Biochemist: What are the two sequences?

Structural biologist: The target is an enoyl reductase (ER) domain-containing protein from leotiomyceta: MAEIEIPKQGLAGVCVNEGPDFRVEVQMVDVPEPKDGELLLRLNATGLCMSDVHFMMNDWAVPPMSTFGTKCAGHEGAGVVVKVGNNVQGWKVGDRAGIKPLWDVCHNCEECFTGRDNYCQKGVYTGLVAEGSYRQYVTSPAIYTSRIPDGVPDEVAGPIMCSASTMHRALIDSGLKAGNWVVFPGGGGGVGIQGVQLAKAMGMRPIVIDSGEAKKELCMKLGAEEFVDFKEHADVAARVKEVAGGIGAHGVLVTAYQAYKDAIPFIGDRIGGRIMCIALPPAGEINIGADPSHFAFKNLHIIGSLVGTMQDTAATLDYARRGLLQGVAEVRGISRFNESVQALRRGEVAGRIVIDFNKE

The starting design is a 79-residue minibinder: RDLSMAEKKQVLKNFREYVENLPNYDDGTAIFFMRMAFSAAGLDPEELIKKYLDIYQGGDPPEAKKKLLEFLDEVIAEL

This is the structural model for those sequences.
Amino acid sequence: MAEIEIPKQGLAGVCVNEGPDFRVEVQMVDVPEPKDGELLLRLNATGLCMSDVHFMMNDWAVPPMSTFGTKCAGHEGAGVVVKVGNNVQGWKVGDRAGIKPLWDVCHNCEECFTGRDNYCQKGVYTGLVAEGSYRQYVTSPAIYTSRIPDGVPDEVAGPIMCSASTMHRALIDSGLKAGNWVVFPGGGGGVGIQGVQLAKAMGMRPIVIDSGEAKKELCMKLGAEEFVDFKEHADVAARVKEVAGGIGAHGVLVTAYQAYKDAIPFIGDRIGGRIMCIALPPAGEINIGADPSHFAFKNLHIIGSLVGTMQDTAATLDYARRGLLQGVAEVRGISRFNESVQALRRGEVAGRIVIDFNKE
Amino acid sequence: RDLSMAEKKQVLKNFREYVENLPNYDDGTAIFFMRMAFSAAGLDPEELIKKYLDIYQGGDPPEAKKKLLEFLDEVIAEL
Repeated sequence: MAEIEIPKQGLAGVCVNEGPDFRVEVQMVDVPEPKDGELLLRLNATGLCMSDVHFMMNDWAVPPMSTFGTKCAGHEGAGVVVKVGNNVQGWKVGDRAGIKPLWDVCHNCEECFTGRDNYCQKGVYTGLVAEGSYRQYVTSPAIYTSRIPDGVPDEVAGPIMCSASTMHRALIDSGLKAGNWVVFPGGGGGVGIQGVQLAKAMGMRPIVIDSGEAKKELCMKLGAEEFVDFKEHADVAARVKEVAGGIGAHGVLVTAYQAYKDAIPFIGDRIGGRIMCIALPPAGEINIGADPSHFAFKNLHIIGSLVGTMQDTAATLDYARRGLLQGVAEVRGISRFNESVQALRRGEVAGRIVIDFNKE
Repeated sequence: RDLSMAEKKQVLKNFREYVENLPNYDDGTAIFFMRMAFSAAGLDPEELIKKYLDIYQGGDPPEAKKKLLEFLDEVIAEL
């Protein structure tokens, strides 16, 4: 196979004015050289995630991207291998690949050895510490790069790298089973709607809490068994209880941090309820818990979950390949990059936006 | 990554500024990100973290913050 010509520079959505007044500016940036053990990817698509906004706005208590010399956010990238570094096994030019919230892990700790590499304490975060998917050309460690199977378009695969993989891990760790009622507050959003589809594919019964006819139509089409519009119900928890057999939900996957206050009420009278803490609120603003007697008498569980493993990403891509996880992205060209990021920041995006680097 | 001495210093100075400006200091969180900053600077993060923990760490949050900043200043000065 002839070597693909690699330009000296490629397109990038660069974070400028890092902080509350940040914007994403389309620039040409140098194409990096892959080191030993690395791949050079040409990304076709990058999904937009609220984590990207938080890193660029620096409103989470983490170091700003500039600390690490990082110019481009993003961790929902999908594309192709265009160059293979030395000492790489099993990859070739033309293979489809994605990059995700963790750029690499240590591969030599208890977490990495026990299928919890998403919790490696030496993890390197894409789009914060390492250059992210907001650029056309990016390096990725071959050992920690996800393969994209044939039949999954890049605009579907991009969001899977982060949001769908995160939801897969949360569902697995929840211990929820087929037939269980599971509530998705904010389930019409880009993360929640992927969880709804995965929960349905696993045989669960999703209840979405959100608002608006467009989100209702989307959620019902993609597997929600019930949609509860919080603007139409004075007591949302009472409606959830009514839907869930007069008892309450078996689980709640909290993908919108404003809903933590409602999670225990959504469980209601259900014995053995599972609450998954997924959404990350501003530091110190939200706590979740209850009287210890409530935990004891109701067998209540509150469980943390952060992103997914390499295996979660692979499993989720397979759901998509089999038609069990449908893409919900609105695809936009690079001229709308900043506009789309700012709309996401303002909460104005239903589902997901994906930027296509090959489209104006 | 082969950084110049000036580039290594700048990574650590940027991290120091981040720590100095934290509104609610948590030593564990700061150490987590300090490991990443040392790695980004091309330094041995485990050796440096062990030195911090053995010699510098201590006190309530304001004192712990001060000690971590003093450690960063010493590391920067030795580059």

Biochemist: Where does the binder sit?

Structural biologist: Mainly against two stretches of the target, one from Ala61 to Phe68 and another around Lys122 and Tyr125, both largely loop. The binder's first two helices supply most of the contacts. All structures and binding effects here are computed, not measured, and may be mistaken.

Biochemist: What does p.Phe32Ser/p.Met36Val do?

Structural biologist: It ranks lower than the starting design. In helix 2, the binder's Phe32 lies against the target's Gln121 and Tyr125, and its Met36 against Phe68 and Tyr125. The mutant has no reliable placement. Shortening both side chains probably uncovers Tyr125, though their effects can't be separated.

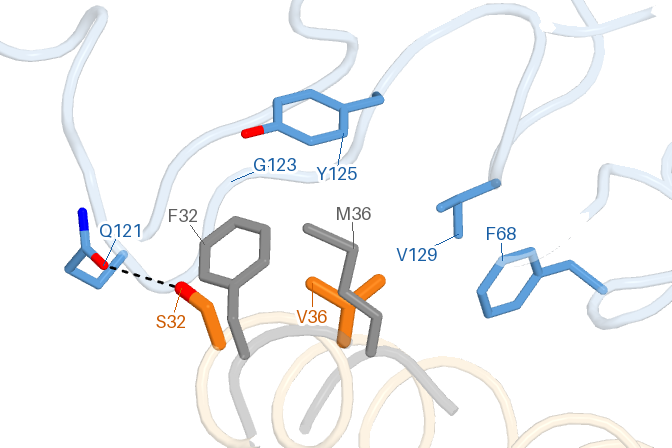
The p.Phe32Ser/p.Met36Val mutations near target Phe68, Gln121 and Tyr125, with old side chains gray, new ones orange and target residues blue. The close-ups each come from a single predicted structure, whose polar contacts are dashed; the text follows the consensus of the predictions, so the two can differ.

Biochemist: And p.Leu22Lys/p.Glu46Gly?

Structural biologist: Predicted binding is greatly reduced. The binder's Leu22, in a loop, only grazes target Ala61, while Glu46 in helix 3 forms a salt bridge with target Lys122. Glycine cannot pair with that charge and may loosen the helix, which could be why the mutant's position is uncertain. Lys22 may contribute too.

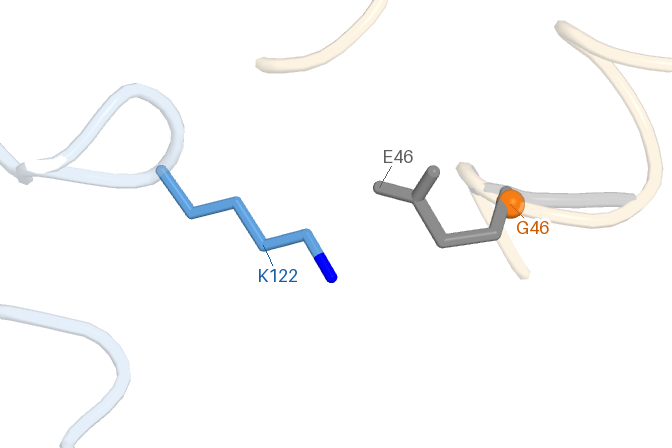
The p.Glu46Gly mutation near target Lys122, with the mutant overlaid on the parent's pose.

Biochemist: How does p.Asn14Pro/p.Ala40Asp fare?

Structural biologist: Computed binding goes down sharply, and no dependable complex emerges. The binder's Asn14, in helix 1, hydrogen-bonds to the backbone of target Ser66 and touches Thr67. Proline cannot donate that bond and tends to kink helices. Replacing Ala40 also puts a charge beside the target's Phe68 ring, so either mutation could be responsible.

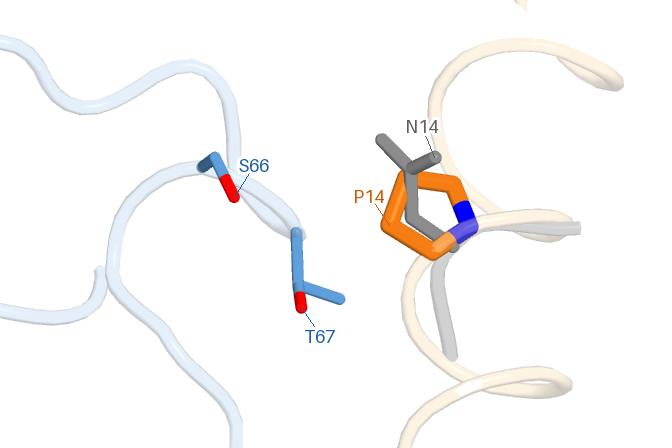
The p.Asn14Pro mutation near target Ser66 and Thr67, superimposed on the parent's pose.

Biochemist: What about p.Phe33Met alone?

Structural biologist: It ranks far higher and becomes the parent. Phe33 in the binder's helix 2 rests on target Val62 and Pro63; methionine keeps those and adds Ala61. Its flexible chain may follow this loop better than a rigid ring. The binder also shifts. Its Arg1 now meets target Trp103 and Val129 and hydrogen-bonds to the Val129 backbone, while its Tyr18 leaves Ala61 and Val62.

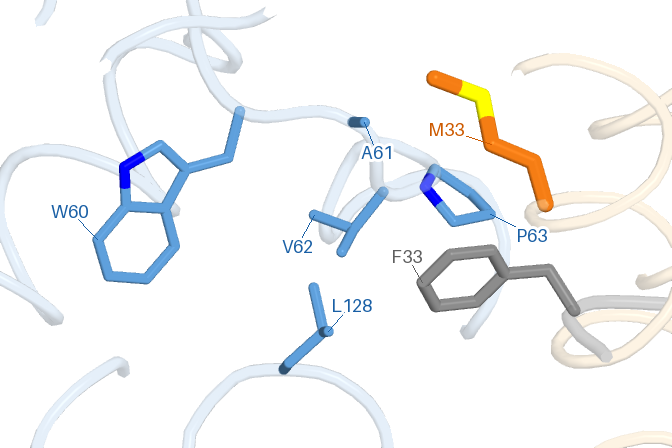
The p.Phe33Met mutation with target Ala61, Val62 and Pro63.

Biochemist: What happens with p.Val11Ser/p.Met33Ile?

Structural biologist: The pair is computed to be strongly unfavorable, with no trustworthy pose. The binder's Val11, in helix 1, sits against target Phe68, and serine offers that ring little nonpolar surface. Isoleucine, shorter and branched, may not follow target Ala61 to Pro63 as Met33 does.

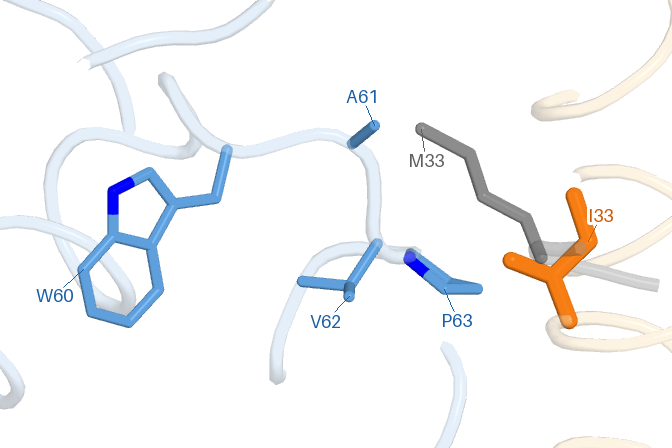
The p.Met33Ile mutation beside target Ala61, Val62 and Pro63.

Biochemist: And p.Val11Ala/p.Met36Ile?

Structural biologist: This mutant ranks far lower and cannot be placed with confidence. Alanine has less to offer target Phe68 than Val11 does. The parent's Met36 spans target Val62, Pro63 and Tyr125, and isoleucine may lack the reach. Staying hydrophobic at both positions is apparently not enough.

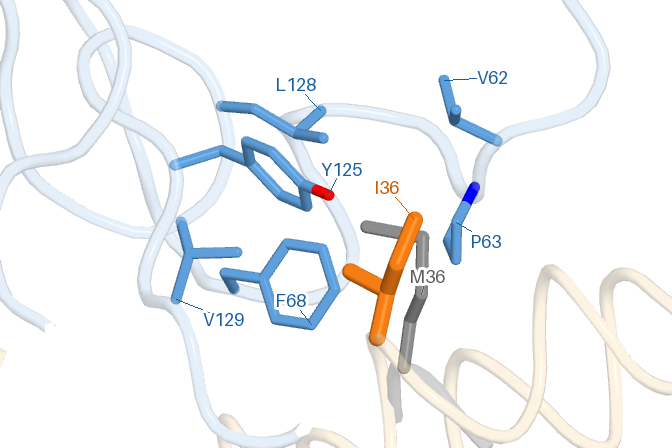
The p.Met36Ile mutation among target Val62, Pro63, Phe68 and Tyr125.

Biochemist: What does p.Tyr18His give?

Structural biologist: A large reduction in predicted binding. Both side chains at this helix 1 position touch target Pro64, and the only contact lost is elsewhere, between binder Arg1 and target Val129. A smaller, more polar ring may cover proline less well, but the contacts hardly explain so big a drop.

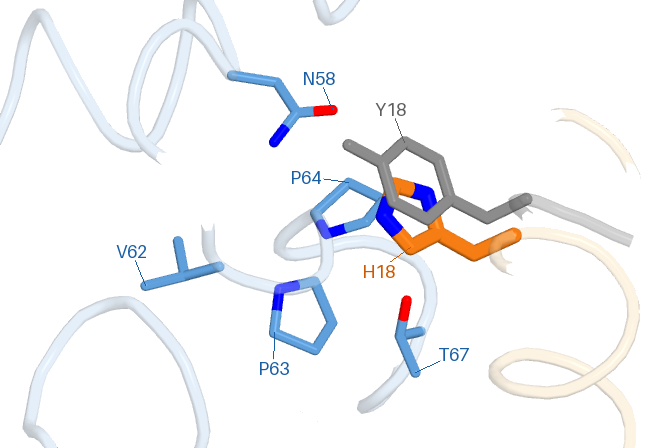
The p.Tyr18His mutation near target Asn58 and Pro64.

Biochemist: How about p.Ser39His/p.Ala40Tyr?

Structural biologist: Computed binding goes down, despite new contacts. In helix 2, Ser39 only brushes target Gln121 and Lys122, whereas histidine leans on Lys122. Tyr40 keeps alanine's contact with target Phe68, adds Val124 and Val129, and hydrogen-bonds to the Gly123 backbone. Binder Tyr18 gains a hydrogen bond to Asn58, but Arg1 loses its packing against Val129. Perhaps the added bulk displaces the binder's N-terminus.

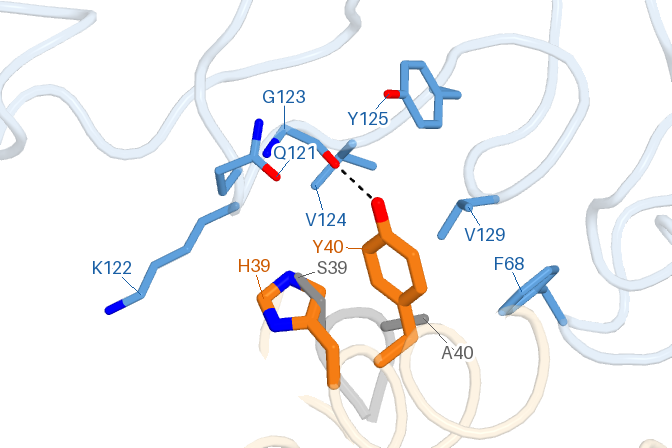
The p.Ser39His/p.Ala40Tyr mutations with target Phe68, Lys122, Gly123, Val124 and Val129.

Biochemist: What comes of p.Arg35Ile/p.Ala37Asp?

Structural biologist: It ranks much lower, and its docking is unresolved. In the parent's helix 2, Arg35 just skims target Gln121, and Ala37 skims Phe68. Such light contacts explain little, though aspartate may be costly to bury near that ring.

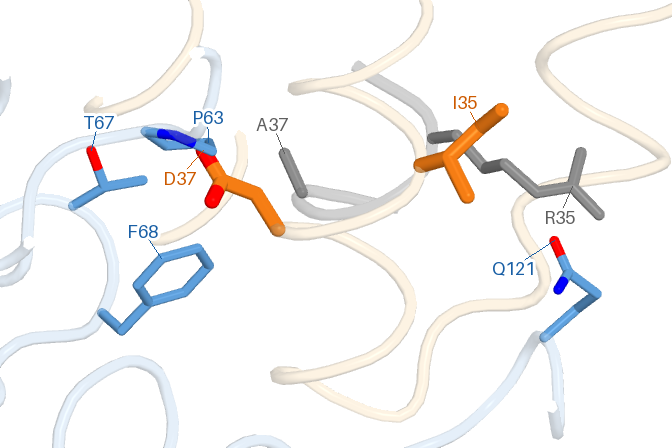
The p.Arg35Ile/p.Ala37Asp mutations near target Phe68 and Gln121, overlaid on the parent's pose.

Biochemist: And p.Phe15Tyr/p.Ala40Asp?

Structural biologist: Predicted binding is sharply reduced, with no convincing pose. The binder's Phe15, in helix 1, lies on target Pro63, and Ala40 on Phe68. Both mutations bring polar groups to nonpolar contacts. Asp40 now appears in two much weaker predictions, which is suggestive, but never alone.

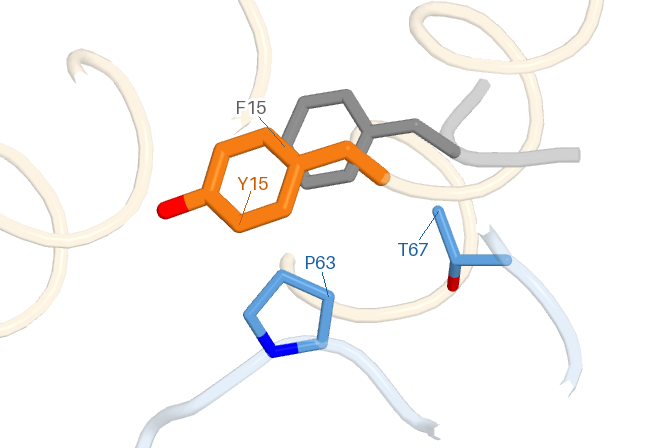
The p.Phe15Tyr mutation beside target Pro63 and Thr67.

Biochemist: What about p.Asp2Thr/p.Phe32Met?

Structural biologist: Computed binding goes up, and this becomes the parent. In the binder's N-terminal loop, Thr2 keeps the backbone hydrogen bond that Asp2 makes to target Lys35. Met32, like Phe32 since the shift, only grazes target Ala61. Binder Tyr18 gains a hydrogen bond to target Asn58, but that also appears in the lower-ranking p.Ser39His/p.Ala40Tyr, so the contacts leave the gain largely unexplained.

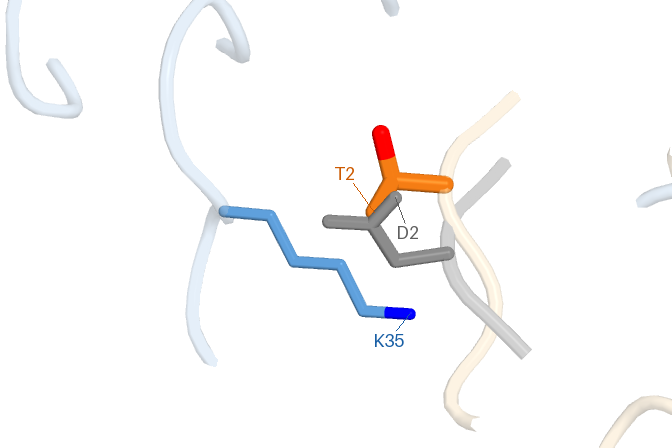
The p.Asp2Thr mutation next to target Lys35.

Biochemist: What does p.Met36Ala do?

Structural biologist: It is computed to be highly unfavorable, and the binder has no well-defined position. The parent's Met36 reaches target Val62, Pro63, Tyr125 and Leu128, linking both stretches of the site. Alanine probably leaves a cavity. This single mutation isolates the position, and agrees with the earlier pairs containing valine or isoleucine there.

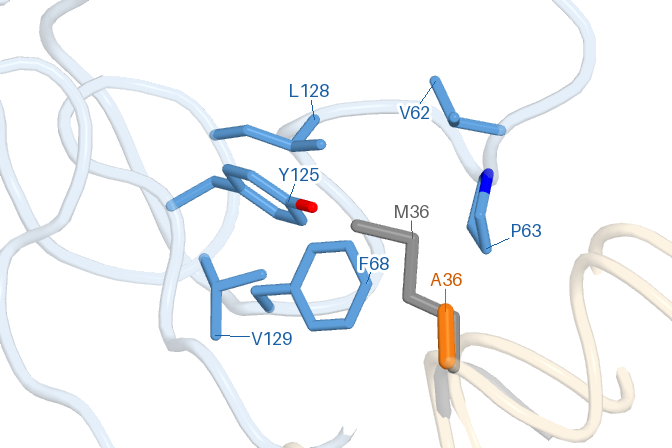
The p.Met36Ala mutation near target Val62, Pro63, Tyr125 and Leu128, superimposed on the parent's pose.

Biochemist: And p.Arg1Trp/p.Val11Ile?

Structural biologist: Predicted binding is improved, and both mutations carry forward. Trp1 gives up arginine's hydrogen bond to the target's Val129 backbone, but keeps Trp103 and Val129 and adds Val124 and Ala130. A broad ring plausibly suits that nonpolar patch. Ile11 stays on target Phe68, which binder Met36 now touches too. Neither mutation can take sole credit.

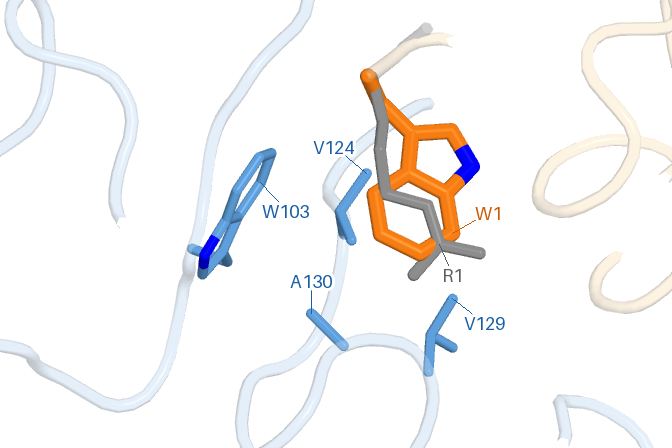
The p.Arg1Trp mutation with target Trp103, Val124, Val129 and Ala130.

Biochemist: How does p.Ile11Val/p.Ser39Phe compare?

Structural biologist: It ranks lower than the parent. Val11 still meets target Phe68, with one carbon fewer. Phe39 rests against target Lys122 and Val124, where serine only brushes Gln121 and Lys122. The smaller residue 11 or crowding at 39 could be the cause.

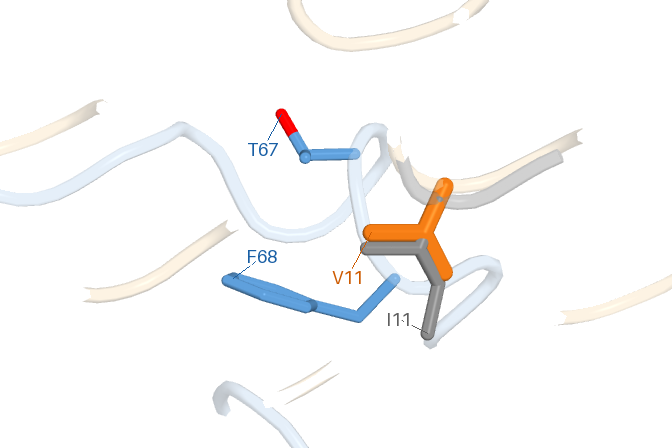
The p.Ile11Val mutation near target Thr67 and Phe68.

Biochemist: Which design is best overall?

Structural biologist: The one carrying p.Arg1Trp/p.Asp2Thr/p.Val11Ile/p.Phe33Met/p.Phe32Met. It ranks far higher than the start and has a confidently predicted interface: WTLSMAEKKQILKNFREYVENLPNYDDGTAIMMMRMAFSAAGLDPEELIKKYLDIYQGGDPPEAKKKLLEFLDEVIAEL

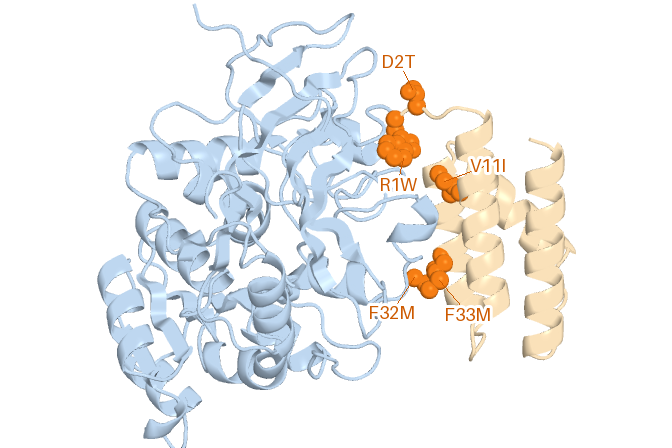
The whole final complex, with the target pale blue, the binder pale orange and side chains that differ from the start as orange spheres.

Biochemist: So what does this target want from a binder?

Structural biologist: The predictions favor long, flexible, nonpolar side chains in the center: binder Met33 along target Ala61 to Pro63, and Met36 linking that loop to Tyr125 and Leu128. They also favor Tyr18 over histidine beside target Pro64. Those preferences rest on single mutations.

Less certainly, they favor binder Trp1 on the target's Trp103 patch, Ile11 and Ala40 against Phe68, Phe15 on Pro63, and Asn14 hydrogen-bonding to the Ser66 and Thr67 backbone. They argue against shortening residue 36 and, from paired mutations only, against small side chains at 11, aspartate near target Phe68, rings at 39 and 40, and proline or glycine at helical positions 14 and 46.